Student: How can a binder grip a surface where greasy side chains lie among exposed backbone and polar groups? That is the problem at this site on the Peptidase M15A C-terminal domain-containing protein from Methylocaldum.

The target sequence is MEAQMAPESRRTPTKAANALLTLFAILLSSPSSEASEEIGLVAGTHSLLKSQPPIAVKKGAILAGLDRRMYFALQKARRVWSRYGKLLVVTSGLDGRHKKGSLHYVGLAVDLRSRYFAPSTRRTVTRELRRNLGDEFQVIDEKHHIHVEFDP

The starting minibinder is SEKIRKEIKKLNKKLKKLTSKKAKKFEEYQFPPDFVTYLYLEDKDFAKEFLNISEEDLEEILDMSEEDLKKAKKIMKEDKKLVKELEKQ

Structure prediction before any mutation:
Amino acid sequence: MEAQMAPESRRTPTKAANALLTLFAILLSSPSSEASEEIGLVAGTHSLLKSQPPIAVKKGAILAGLDRRMYFALQKARRVWSRYGKLLVVTSGLDGRHKKGSLHYVGLAVDLRSRYFAPSTRRTVTRELRRNLGDEFQVIDEKHHIHVEFDP
Amino acid sequence: SEKIRKEIKKLNKKLKKLTSKKAKKFEEYQFPPDFVTYLYLEDKDFAKEFLNISEEDLEEILDMSEEDLKKAKKIMKEDKKLVKELEKQ
């Protein structure tokens, strides 16, 4: 039974939950929906599709209570940051002191570390993330972090 | 609204306490246990996918008694209620 570890696959992680959302494009979009048949053909390559860039959370940041749409934002952000060679670090969620009425307080905003980018790169990252998230999100370069909120 | 924000903060602290005894040796680059618990209780399949971890690892992180899981669900429910109240403006 020595080989049993290899077998089960991990073949379609997933997707079920997100398919509900039509954000199946997120899970499937790194390879897209037709990938499920492709996965069946290429046994064992499922692992190539499971790898995602890591996310770290700064000590003290509170993400419990975060709205599900912000998970979508983090999924896009982790890929953007990875393309620029940086680990995505969430520095704030529902924690911290913000202006009255801030969407942070209702789990509809996060702050993402950006101080390791040169200014021109930070502007490019901001623009790229904004493009990936679409019009329902606001992506604001606040110098030491990039603020992302769901505000349709 | 200031009162509601304080109450939400209090609930988040309760959740953090409830989950801290089961915290694993996850490095700072991994999600905090209170958030992992929140995701799990909201949608386990999505949590596994989003966190990019196996079900075994997820359950090891959560390593919570049925009673503690019920407490966490209660905290979550109350937290969501207050967040919605705050969102109402």

Tutor: The structures and changes in binding are all computed, with none measured. At the start, binder F35, L39, F46 and F50 gather around target Y71, and binder F31 rests on target I55 and V57. The binder's last helix covers target Y105 and V106.

Student: What does Q30L do, in the binder loop beside F31?

Tutor: It is expected to reduce affinity. The glutamine only grazes target I55 and V57, and the leucine variant has no reliable placement, so contacts cannot explain the loss. Q30 stays.

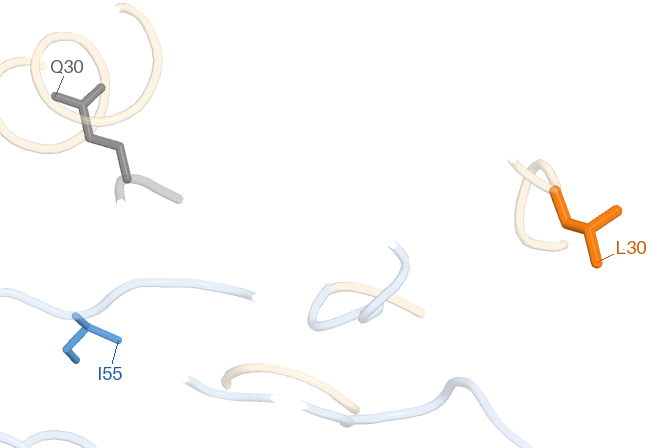
Q30L is shown near target I55, with the old side chain gray, the new one orange and target residues blue. Dashes in these pictures mark polar contacts in a single prediction; the text counts only contacts that most of the models share.

Student: And R5I/D57E, in helices 1 and 5?

Tutor: The pair is predicted to boost binding and is carried forward. Isoleucine lies against target Y105, as arginine did, while neither acid at binder position 57 makes a lasting contact. The binder shifts, and its K9 gains a hydrogen bond to the backbone of target G96. Neither replacement can be credited alone.

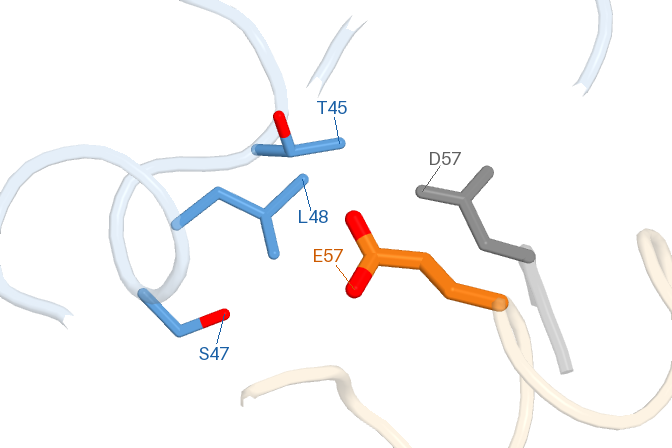
D57E is shown with target T45, S47 and L48.

Student: What about V83M, in helix 6?

Tutor: This step is computed to be favorable, so it is kept. Valine touches target V106, and methionine reaches target G65 as well, probably because it is longer and more flexible. As the binder resettles, its D34 meets target A64.

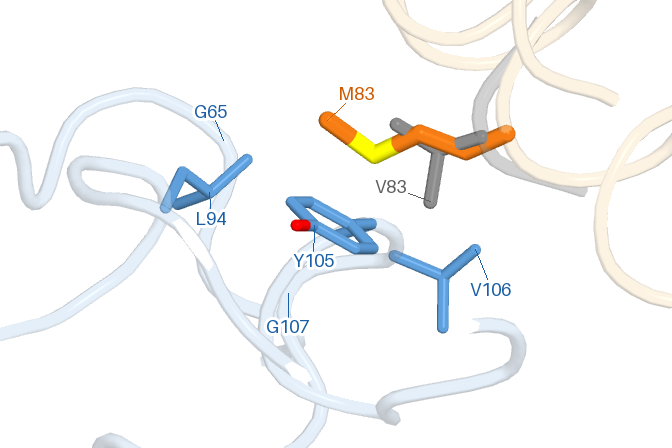
V83M is shown with target G65, L94, Y105, V106 and G107.

Student: How does E87L fare, one turn along?

Tutor: It is expected to enhance affinity and joins the best design so far. In an adjusted pose, leucine retains glutamate's contact with target V106 and adds target L108. A nonpolar side chain plausibly suits these greasy neighbors better than a charge does.

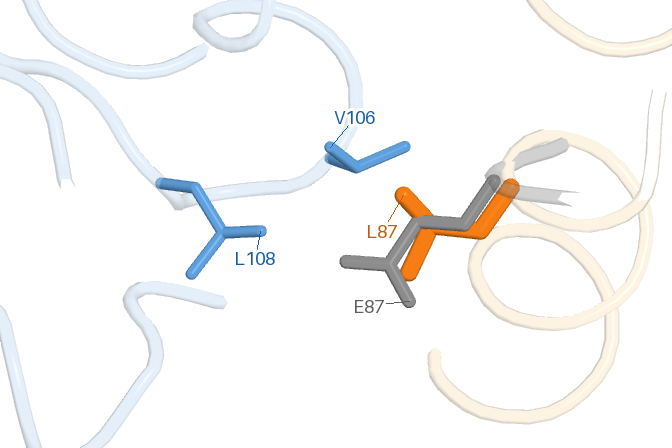
E87L is shown with target V106 and L108.

Student: Back in the loop, what happens with F31M?

Tutor: That variant is predicted to bind far more weakly. Phenylalanine sits against target I55 and V57, whereas the methionine version cannot be placed with confidence. The flat, rigid ring may give support that a flexible chain cannot, and F31 remains.

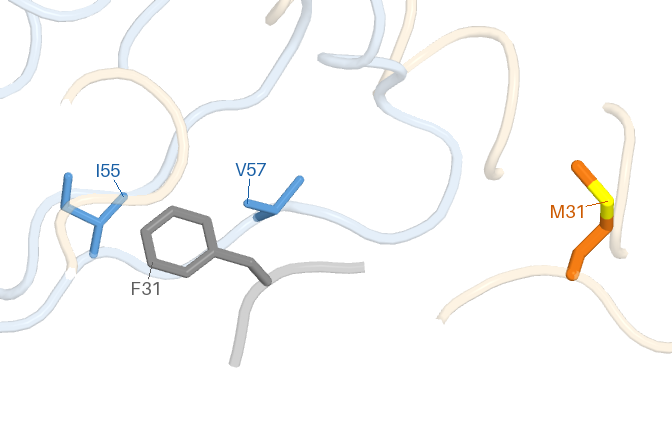
F31M is shown with target I55 and V57.

Student: What does Y38A do in helix 3?

Tutor: Predicted binding is about the same, and tyrosine stays. Its ring covers target A64 and G65, while alanine reaches only A64. The binder also moves, and its F50 loses target Y71. The contacts do not explain why these losses cost so little.

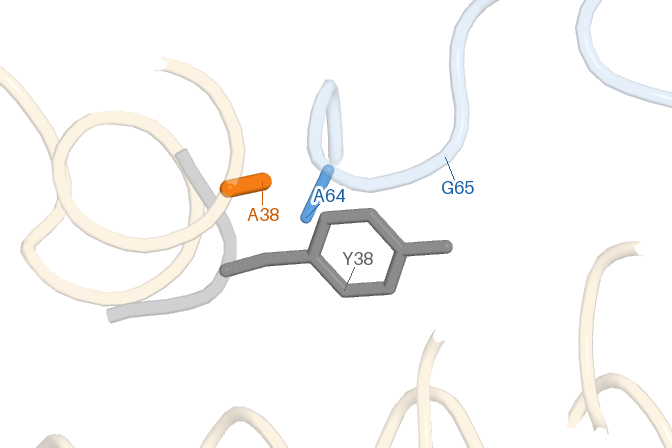
Y38A is shown with target A64 and G65.

Student: And D79I, in helix 6?

Tutor: It is expected to help and is carried forward. Aspartate brushes target G65, but isoleucine has no steady partner there. Binder E42 even loses its hydrogen bond to target Y71, and binder L87 loses target L108. The interface offers no explanation, though an effect within the binder is possible.

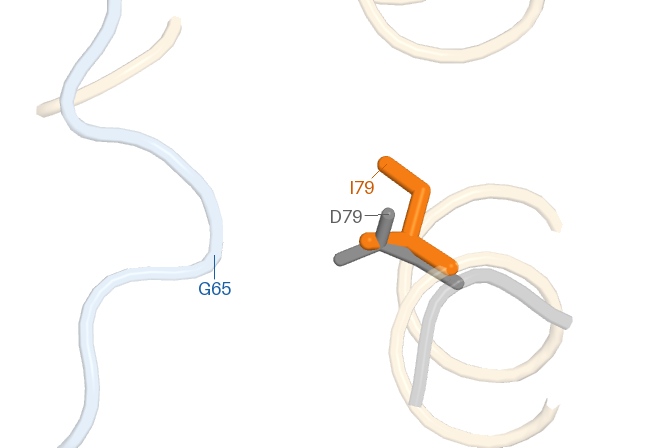
D79I is shown with target G65.

Student: What if helix 3 gains a hydroxyl through F35Y?

Tutor: That is computed to be unfavorable, so F35 stays. Both rings contact target L63 and Y71, and the shifted binder adds a contact from its M83 to target L94. The hydroxyl may be costly to bury in this largely nonpolar spot.

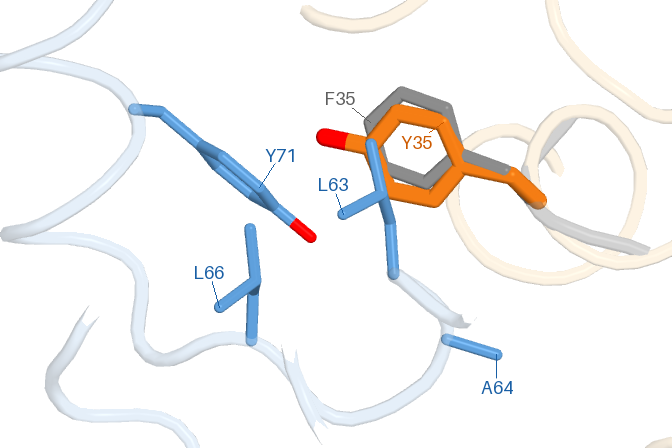
F35Y is shown with target L63, A64, L66 and Y71.

Student: How about D34F, next door?

Tutor: It is predicted to diminish binding sharply and is dropped. Aspartate by now only skims target I62 and A64. Phenylalanine presses on A64, and binder M83 again reaches target L94. Added contacts do not account for a loss, though the bulky ring may force a poorer overall fit as the pose changes.

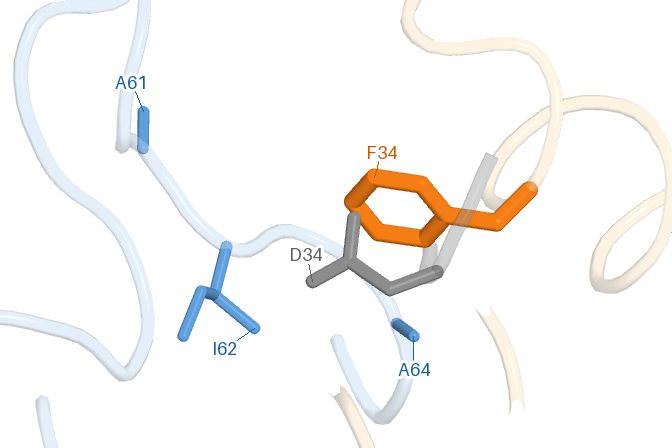
D34F is shown with target A61, I62 and A64.

Student: What comes of L86I, in helix 6?

Tutor: Expected affinity hardly changes, and leucine is retained. It touches target Y105 and V106, while isoleucine keeps only V106. The binder shifts and its M83 picks up target L94, which may compensate.

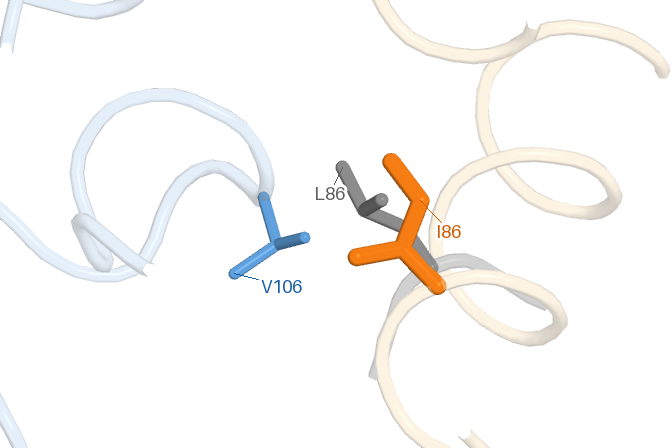
L86I is shown with target V106.

Student: And L15K, in helix 1?

Tutor: This replacement is expected to hurt badly, so L15 stays. Either residue makes only glancing contact with target A64, and in the altered pose binder M83 and L87 gain target L94 and L108, respectively. Those contacts leave the loss unexplained. Perhaps leucine supports the binder's own fold, where a charge would be disruptive.

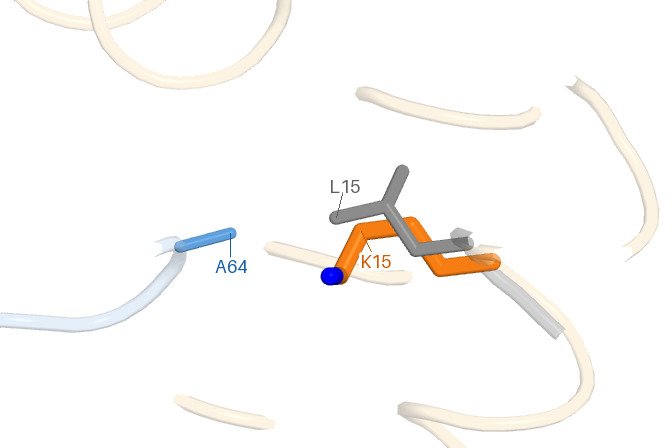
L15K is shown with target A64.

Student: Returning to helix 3, what does Y38W do?

Tutor: The variant is predicted to bind more tightly and becomes the best design so far. Like tyrosine, tryptophan covers target A64 and G65. Such small residues leave the backbone accessible, which may suit a broader ring. The binder also repositions, restoring the hydrogen bond from its E42 to target Y71 and bringing its M83 against target L94.

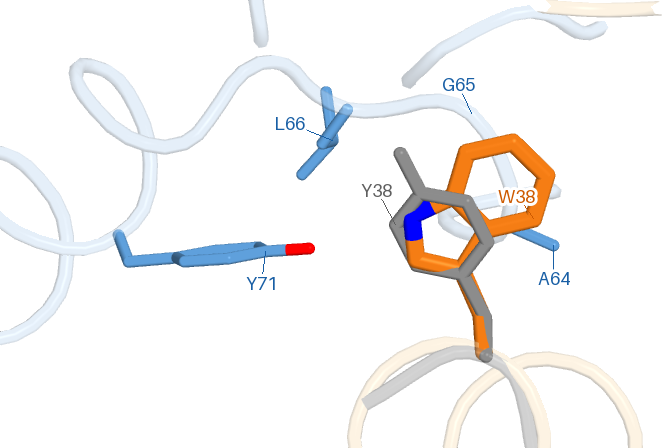
Y38W is shown with target A64, G65, L66 and Y71.

Student: How does W38F compare?

Tutor: It is expected to reduce affinity, so tryptophan is kept. Phenylalanine still meets target A64 and G65, in a shifted pose. Since alanine and tyrosine fare alike, the benefit seems to come from tryptophan's particular size or shape, and not from just any aromatic ring.

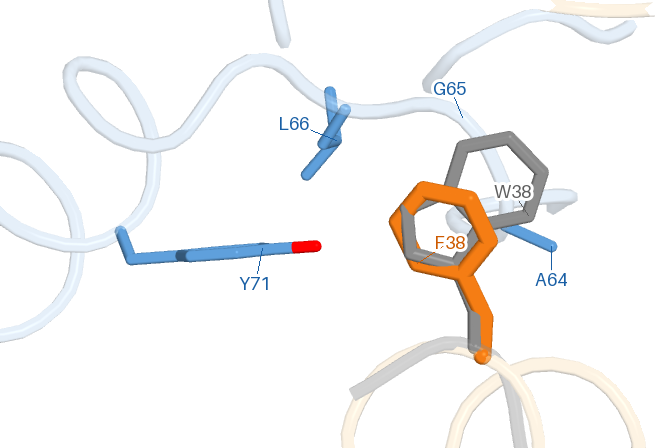
W38F is shown with target A64, G65, L66 and Y71.

Student: What about Q30Y, in the loop?

Tutor: This step is computed to be roughly neutral, and Q30 remains. Glutamine now forms a hydrogen bond to the backbone of target I55. Tyrosine trades that for light contact with target A56 and V57 as the binder moves. Both side chains have a polar group that leucine lacks, which might matter, although Q30L belongs to an earlier design.

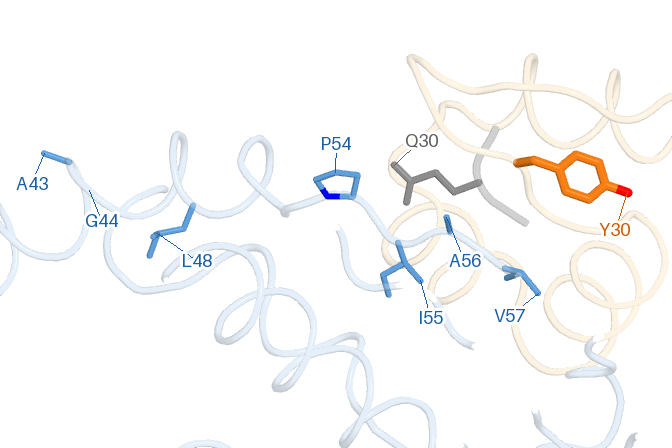
Q30Y is shown with target residues including P54, I55, A56 and V57.

Student: And E28D/D43I, in helix 2 and the loop after helix 3?

Tutor: Together they are predicted to diminish binding greatly, and neither is kept. Neither original residue holds steadily to the target, and the variant has no dependable pose. The contacts reveal neither the cause nor which replacement is responsible.

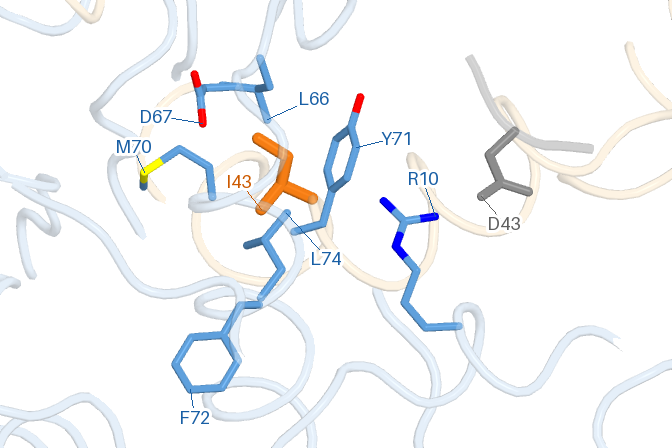
D43I is shown with target residues including L66, D67, M70 and Y71.

Student: Which design comes out best overall?

Tutor: The one carrying R5I/Y38W/D57E/D79I/V83M/E87L. It is predicted to bind far more tightly than the start, with a confidently modelled interface.

Its sequence is SEKIIKEIKKLNKKLKKLTSKKAKKFEEYQFPPDFVTWLYLEDKDFAKEFLNISEEELEEILDMSEEDLKKAKKIMKEIKKLMKELLKQ

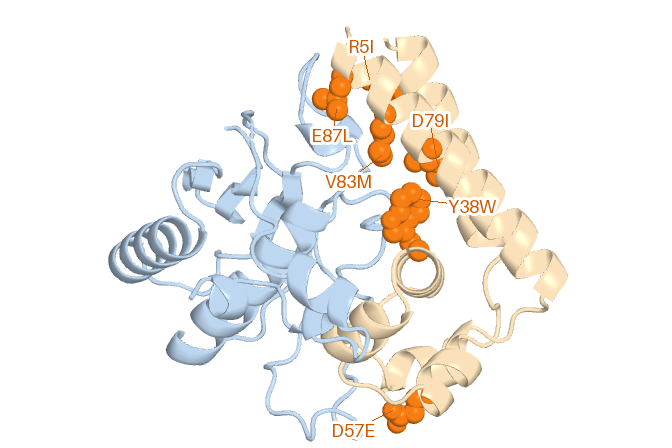
The final complex is shown with the target pale blue, the binder pale orange and side chains that differ from the start as orange spheres.

Student: So what does this target want from a binder?

Tutor: The predictions favor a nonpolar center, with binder F35, L39, F46 and F50 around target Y71, phenylalanine at binder position 31 against target I55, and tryptophan at 38 over target A64 and G65. On helix 6, they favor a long methionine at 83 and leucine at 87, which join L86 around target V106.

Polar residues complete the modelled interface. Binder K9 and Q30 form hydrogen bonds to the target backbone, and binder E42 and N52 to target Y71 and Q52, respectively. Isoleucine is favored at binder position 79, as is the I5/E57 pair, for less clear reasons.

On the binder, the predictions argue against leucine at 30, methionine at 31, a bulky ring at 34, a hydroxyl on the ring at 35, lysine at 15 and the E28D/D43I combination.